A nanobody against a Streptomyces CATRA-associated small protein

The starting design was a nanobody (VHH) modelled against a CATRA-Associated Small Protein domain-containing protein from Streptomyces. The target sequence may represent one domain of that protein.

Target: MNDDRWARAAEDALTVLELLPDMEATPQEWARVEQLLATAVETAADRRDAEALTAAIREVKDLTGAYHGPARLPEQPPQPPGPPVLDRIPKLVQKIGRLLPGSDA

Starting design: DVQLQESGGGLVQAGGSLRLSCAASGSSERLIIMGWWRQAPGKEREFVARIILAKYPELADSVKGRFTISIDSAENTLALQMNRLKPEDTAVYYCFAYRSAEYWGQGTQVTVSS

Residues are numbered sequentially along each chain, not by an antibody scheme. The nanobody sat across helical parts of the target and an adjoining loop. In CDR1, Arg30 formed a salt bridge with target Glu18, Ile32 lay against target Glu11, and Ile33 met target Leu100. In CDR2, Ile52, Leu53 and Tyr56 covered a largely nonpolar patch formed by the target's Leu14, Pro90 and Val93, while Glu58 paired with target Arg98. CDR3 and framework Trp37 met the target loop from Leu100 to Ser103, and CDR3 also hydrogen-bonded to target Glu11.

The effect of each change was inferred from modelling, so structures and outcomes alike were computed rather than measured. Every change was made in the nanobody, on the current lead, which at first was the starting design.

Design 1. Changing isoleucine 32 to tyrosine, isoleucine 33 to arginine and tyrosine 98 to serine was disfavored by the calculation. Ile33 and Tyr98 had both rested on target Leu100, and Tyr98 had also hydrogen-bonded to target Glu11. The variant could not be placed reliably, but a charge and a much smaller side chain plausibly made poor partners for that leucine.

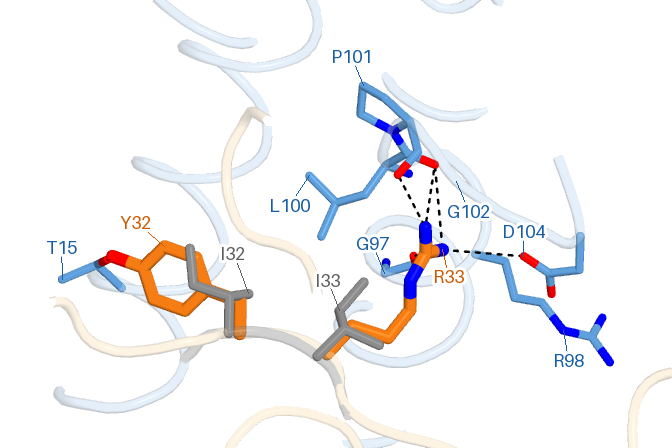
Isoleucine 33 to arginine and isoleucine 32 to tyrosine near target Leu100 and Pro101, with old side chains in gray, new ones in orange and target residues in blue. In every panel, a dashed line is a polar contact in that particular model; the description keeps to bonds found in a majority of the models.

Design 2. With isoleucine 33 to phenylalanine, arginine 50 to lysine, leucine 53 to arginine and serine 100 to aspartate, the design ranked far lower. Its position on the target was uncertain. Leu53 had lain against target Leu14 and Glu18, so arginine may have cost nonpolar contact. Aspartate also put a negative charge where the backbone of Ser100 had bonded to the acidic target Glu11.

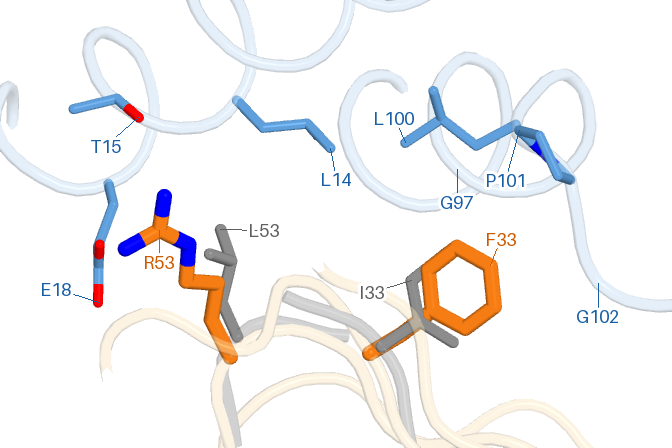
Leucine 53 to arginine and isoleucine 33 to phenylalanine, laid onto the lead's pose near target Leu14, Glu18 and Leu100.

Design 3. Arginine 30 to glycine, isoleucine 32 to threonine, arginine 50 to serine and tyrosine 98 to phenylalanine were together strongly disfavored. No dependable pose emerged. Glycine could not reproduce the salt bridge from Arg30 to target Glu18, and phenylalanine lacked the hydroxyl that Tyr98 could offer target Glu11. Either loss may have contributed.

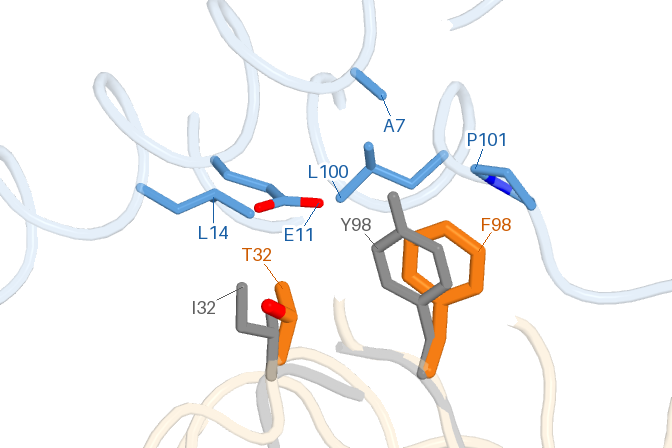
Tyrosine 98 to phenylalanine and isoleucine 32 to threonine, laid onto the lead's pose near target Glu11, Leu100 and Pro101.

Design 4. The combination of isoleucine 32 to tyrosine, glutamate 58 to glutamine and serine 100 to tyrosine ranked lower. Glutamine kept the length of Glu58 but not the charge that had paired with target Arg98. Two bulky rings also arrived at positions bordering target Glu11, although the model was too uncertain to show whether they crowded it.

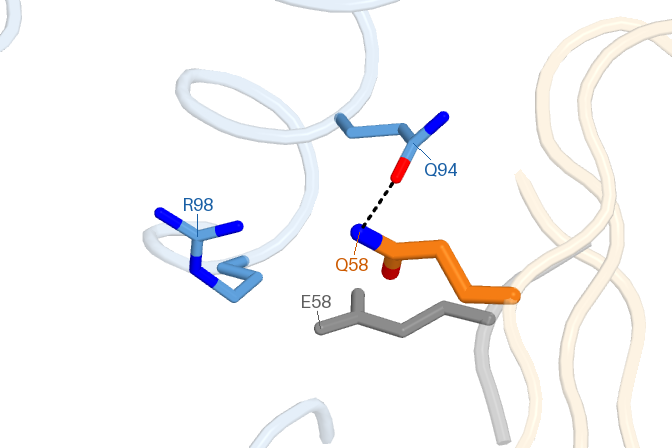
Glutamate 58 to glutamine, with target Gln94 and Arg98.

Design 5. Isoleucine 33 to proline, serine 100 to glycine and glutamate 102 to asparagine moved the design down the ranking. The old residues had met the target's Leu100, Glu11 and Pro101, respectively, and the new contacts could not be established. Proline restricts a backbone and glycine loosens it, so the shapes of CDR1 and CDR3 may have suffered.

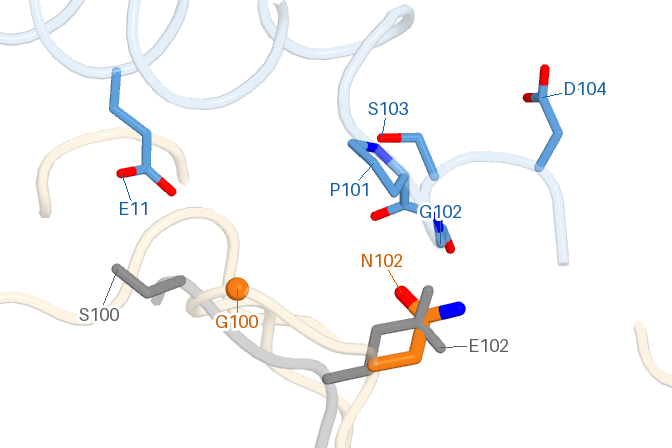
Glutamate 102 to asparagine and serine 100 to glycine, with target Glu11, Pro101 and Gly102.

Design 6. Arginine 50 to tyrosine, leucine 53 to aspartate and glutamate 58 to glutamine ranked far below the current lead. No trustworthy placement was found for this altered CDR2. Aspartate brought a negative charge to a site beside the target's nonpolar Leu14 and acidic Glu18, a likely mismatch with both, while glutamine gave up the charge pairing with target Arg98.

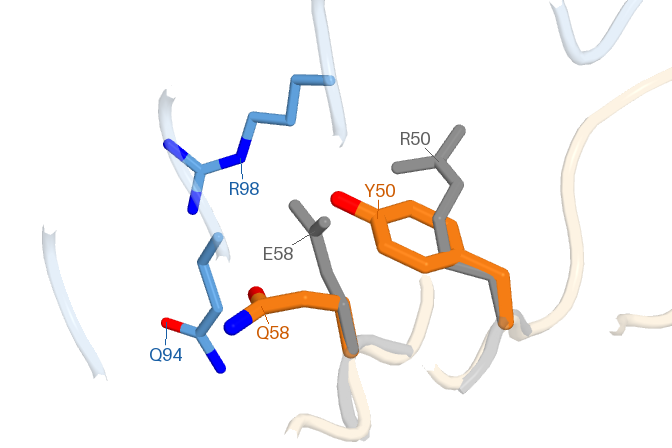
Arginine 50 to tyrosine and glutamate 58 to glutamine, laid onto the lead's pose near target Gln94 and Arg98.

Design 7. Changing glutamate 58 to proline, phenylalanine 96 to asparagine, serine 100 to isoleucine and glutamate 102 to lysine was disfavored. Proline could not form a salt bridge with target Arg98, and asparagine lacked the flat ring that Phe96 had laid against target Gly102. With the pose unresolved, these were only possible explanations.

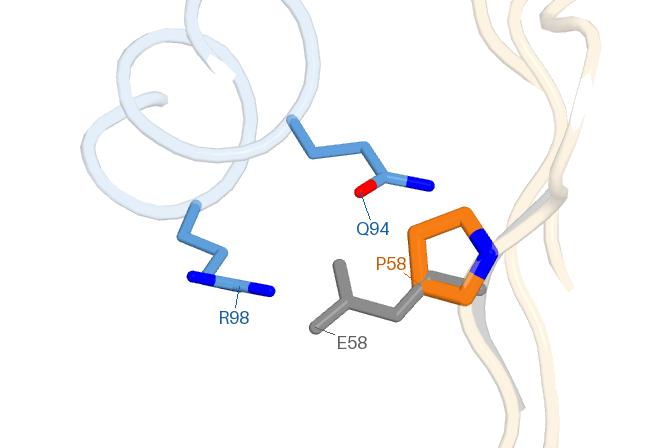
Glutamate 58 to proline, laid onto the lead's pose near target Gln94 and Arg98.

Design 8. Leucine 31 to proline, isoleucine 33 to methionine and isoleucine 52 to valine ranked higher, and this design became the current lead. Met33 kept the contact with target Leu100, Val52 kept those with target Leu14 and Val93, and position 31 remained without a lasting partner. Elsewhere, Arg50 settled against target Arg98, and Glu102 against target Gly102. Reshaping the nonpolar side chains may have improved the fit, but no single change could be credited.

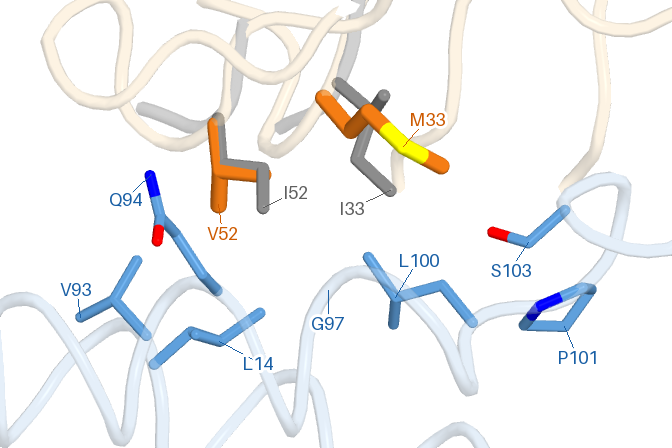
Isoleucine 52 to valine and isoleucine 33 to methionine, with target Leu14, Val93 and Leu100.

Design 9. The pair glutamate 58 to aspartate and tyrosine 98 to asparagine was heavily disfavored by the calculation. The model did not settle on a pose. Aspartate kept the charge facing target Arg98 but shortened the side chain, and asparagine probably could not cover the target's Leu100 and Pro101 as the tyrosine ring had.

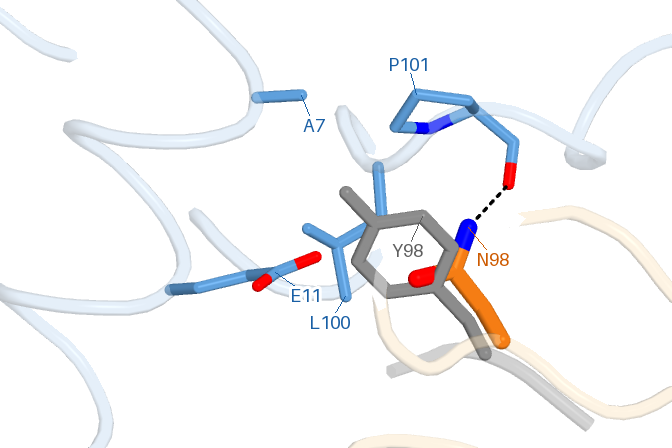
Tyrosine 98 to asparagine, with target Glu11, Leu100 and Pro101.

Design 10. With valine 52 to threonine, leucine 53 to tyrosine and tyrosine 56 to phenylalanine, the ranking fell sharply. These positions had covered the target's Leu14, Pro90 and Val93, and the variant had no reliable placement. Threonine added polarity and tyrosine added bulk, while phenylalanine removed a hydroxyl, so the patch may be sensitive to both shape and chemistry.

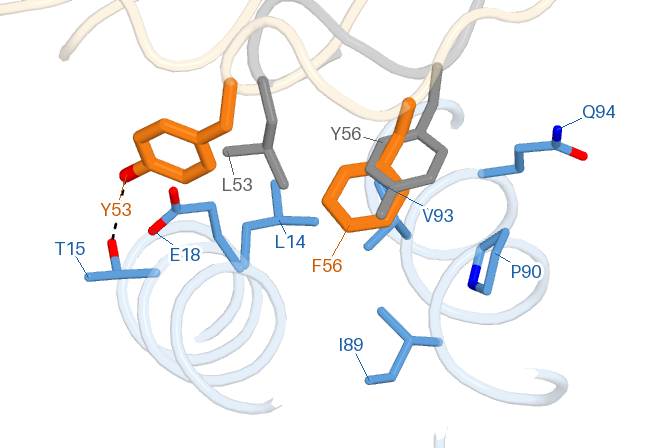
Tyrosine 56 to phenylalanine and leucine 53 to tyrosine, with target Leu14, Glu18, Pro90 and Val93.

Design 11. Tyrosine 56 to glycine and tyrosine 98 to glutamine ranked much lower. One ring had rested on the target's Pro90 and Val93, the other on its Leu100 and Pro101. Aromatic rings often sit well against proline, and removing both probably stripped away much of the contact surface, though the resulting pose was uncertain.

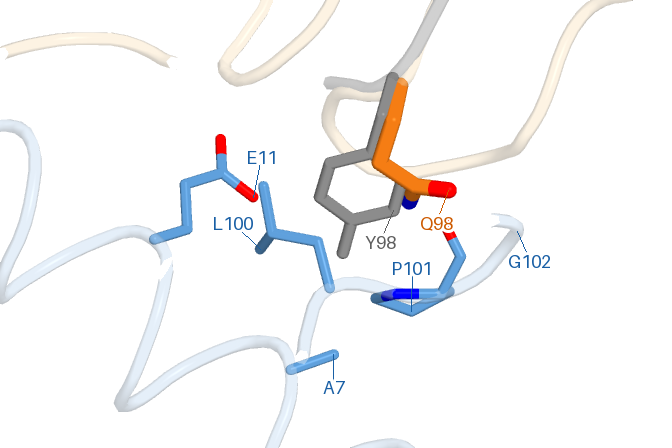
Tyrosine 98 to glutamine, laid onto the lead's pose near target Glu11, Leu100 and Pro101.

Design 12. Glutamate 29 to glycine, proline 31 to phenylalanine, serine 100 to glycine and glutamate 102 to aspartate were disfavored as a set. Positions 29 and 31 had no regular target partner before or after. Gly100 only grazed target Glu11, to which Ser100 had hydrogen-bonded. Asp102 only brushed the target's Pro101 and Gly102, without the hydrogen bond Glu102 had made there. Looser CDR3 contact may have contributed.

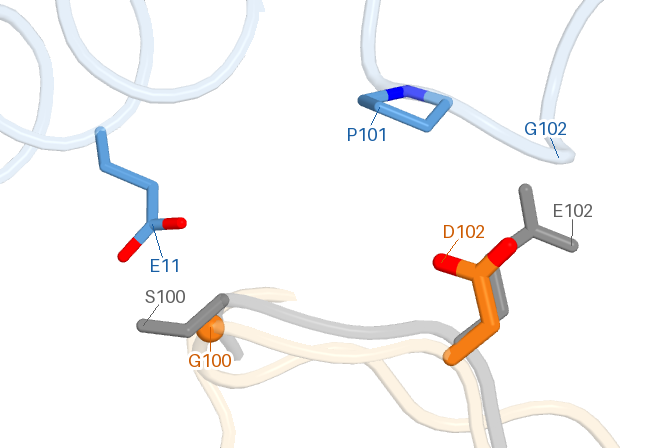
Glutamate 102 to aspartate and serine 100 to glycine, with target Glu11, Pro101 and Gly102.

Design 13. Glutamate 29 to leucine, proline 31 to leucine, valine 52 to isoleucine and serine 100 to glycine ranked below the current lead. Neither leucine engaged the target. Ile52 kept valine's contacts and also reached target Gly97, while Gly100 retained only the backbone bond to target Glu11. Arg50 gained a hydrogen bond to the backbone of target Ser103, but Glu102 no longer lay against target Gly102. These mixed shifts gave no clear explanation.

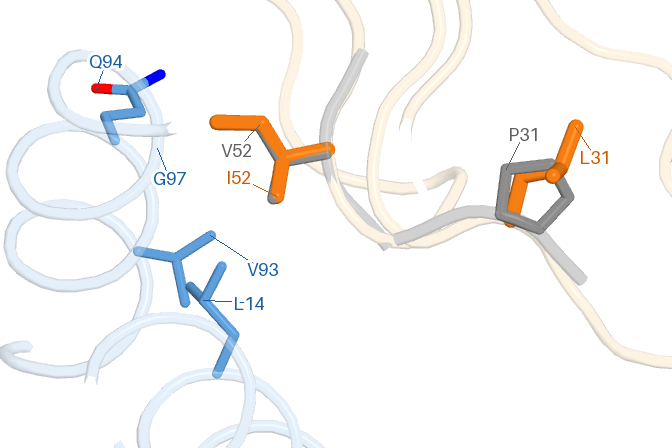
Valine 52 to isoleucine and proline 31 to leucine, with target Leu14, Val93 and Gly97.

Design 14. Proline 57 to valine and arginine 99 to glutamine were favored by the calculation, and both were carried forward. Val57 kept the backbone hydrogen bond to target Gln94, while Gln99 lost the marginal contact Arg99 had with target Glu11. Arg50 gained a bond to the backbone of target Ser103, but Ser100 lost its hydrogen bonds to target Glu11. The contacts did not explain the gain, though they suggested that those serine bonds were dispensable.

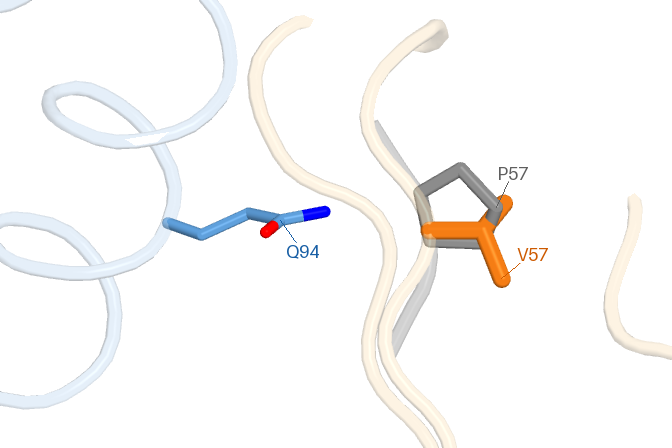
Proline 57 to valine, with target Gln94.

Design 15. Serine 28 to threonine, serine 100 to arginine, alanine 101 to arginine and glutamate 102 to aspartate ranked higher, making this the current lead. Ser100 had only skimmed target Glu11, whereas Arg100 made a backbone hydrogen bond to target Arg8. Asp102 sat against target Gly102, closer than the glutamate had. Thr28 and Arg101 found no stable partner, and Arg50 lost its bond to target Ser103. CDR3 may have been seated better overall, but Asp102 had also appeared in the lower-ranked design 12, so its effect was unclear.

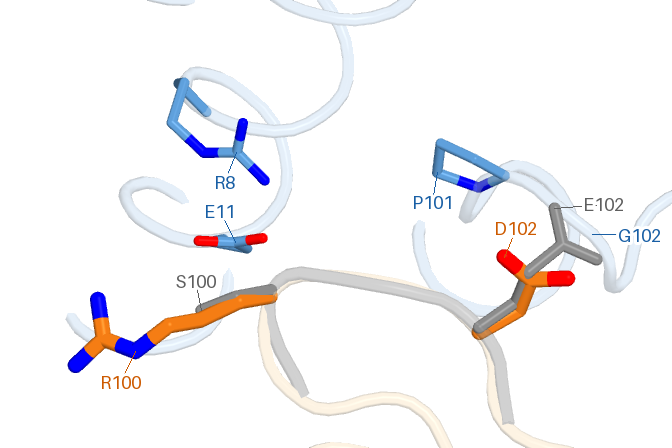
Glutamate 102 to aspartate and serine 100 to arginine, with target Arg8, Glu11, Pro101 and Gly102.

Design 16. Changing arginine 50 to asparagine, tyrosine 56 to phenylalanine and phenylalanine 96 to tyrosine was strongly disfavored. Arg50 had lain against target Arg98 despite their like charges, and removing that apparent repulsion did not rescue this combination. The rings facing target Pro90 and Gly102 lost and gained a hydroxyl, respectively. Without a credible pose, the cause could not be located.

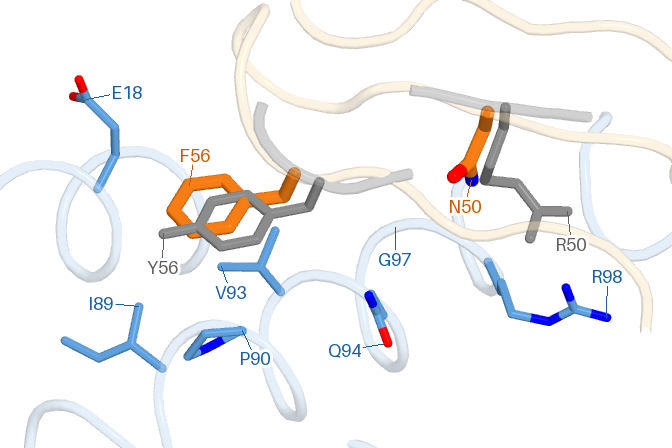
Tyrosine 56 to phenylalanine and arginine 50 to asparagine, with target Pro90, Val93 and Arg98.

Design 17. Arginine 30 to asparagine, methionine 33 to histidine and valine 57 to asparagine ranked far lower. The variant's placement was unreliable. Asparagine lacked the charge and reach of Arg30 toward target Glu18, and histidine set a polar ring where methionine had met target Leu100. Val57 had bonded to target Gln94 through its backbone, so that change was harder to interpret.

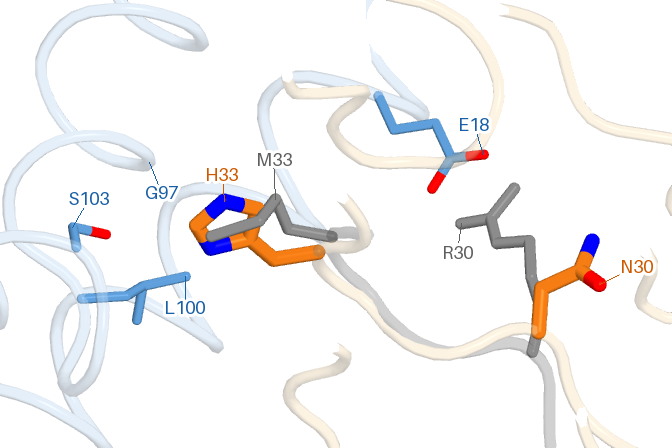
Methionine 33 to histidine and arginine 30 to asparagine, with target Glu18 and Leu100.

Design 18. With arginine 30 to asparagine, glutamate 58 to aspartate and aspartate 102 to serine, the design fell far down the ranking. Asn30 lost the salt bridge to target Glu18. Asp58 kept the salt bridge to target Arg98 but no longer lay along its side chain, and Ser102 made only glancing contact with the target loop. A new contact between Phe47 and target Ala105 apparently did not make up for these losses.

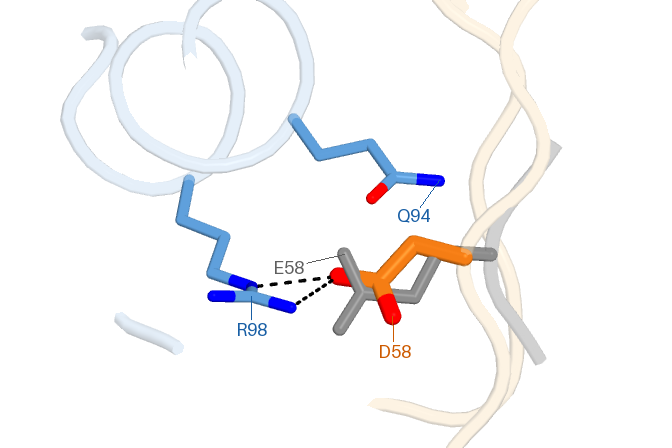
Glutamate 58 to aspartate, with target Gln94 and Arg98.

The best design overall was design 15, which carried the changes from designs 8, 14 and 15. It ranked far above the start, and its interface was predicted with confidence.

Final design: DVQLQESGGGLVQAGGSLRLSCAASGSTERPIMMGWWRQAPGKEREFVARIVLAKYVELADSVKGRFTISIDSAENTLALQMNRLKPEDTAVYYCFAYQRRDYWGQGTQVTVSS

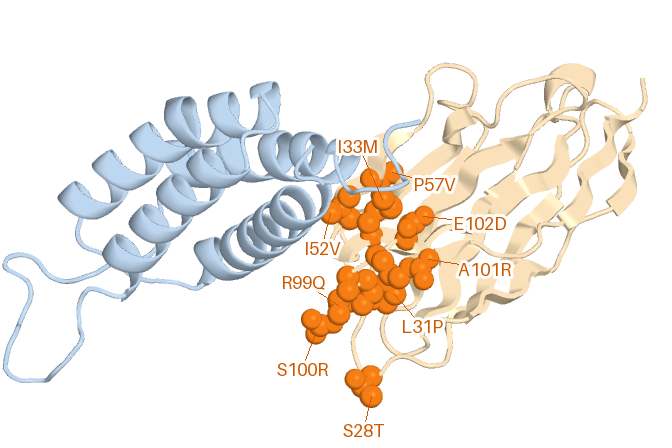
The whole final complex, with the target in pale blue, the nanobody in pale orange and side chains that differ from the start as orange spheres.

Because changes always came in groups, what this target wants from a binder has to be inferred from patterns. The predictions favor long, charged partners for its Glu18 and Arg98, supplied by the nanobody's Arg30 and Glu58. They favor modest aliphatic side chains over its nonpolar surfaces: Met33 on target Leu100, and Val52 and Leu53 over target Leu14 and Val93, with Ile32 beside target Glu11. They also favor aromatic rings at Tyr56 against target Pro90 and Val93, at Phe96 against target Gly102 and Ser103, and at Tyr98, which in the final model covered target Leu100 and Pro101 and hydrogen-bonded to target Arg8 and Glu11.

Positions 57 and 100 contributed backbone hydrogen bonds, with valine and arginine in the best design, and Asp102 rested on the target loop. The predictions argue against neutralizing or shortening the salt-bridge partners, putting polar or bulky residues at positions 33, 52 and 53, or replacing Tyr56 or Tyr98, even with phenylalanine. They also favor keeping Arg50 despite the nearby like charge, since every design that replaced it ranked far lower.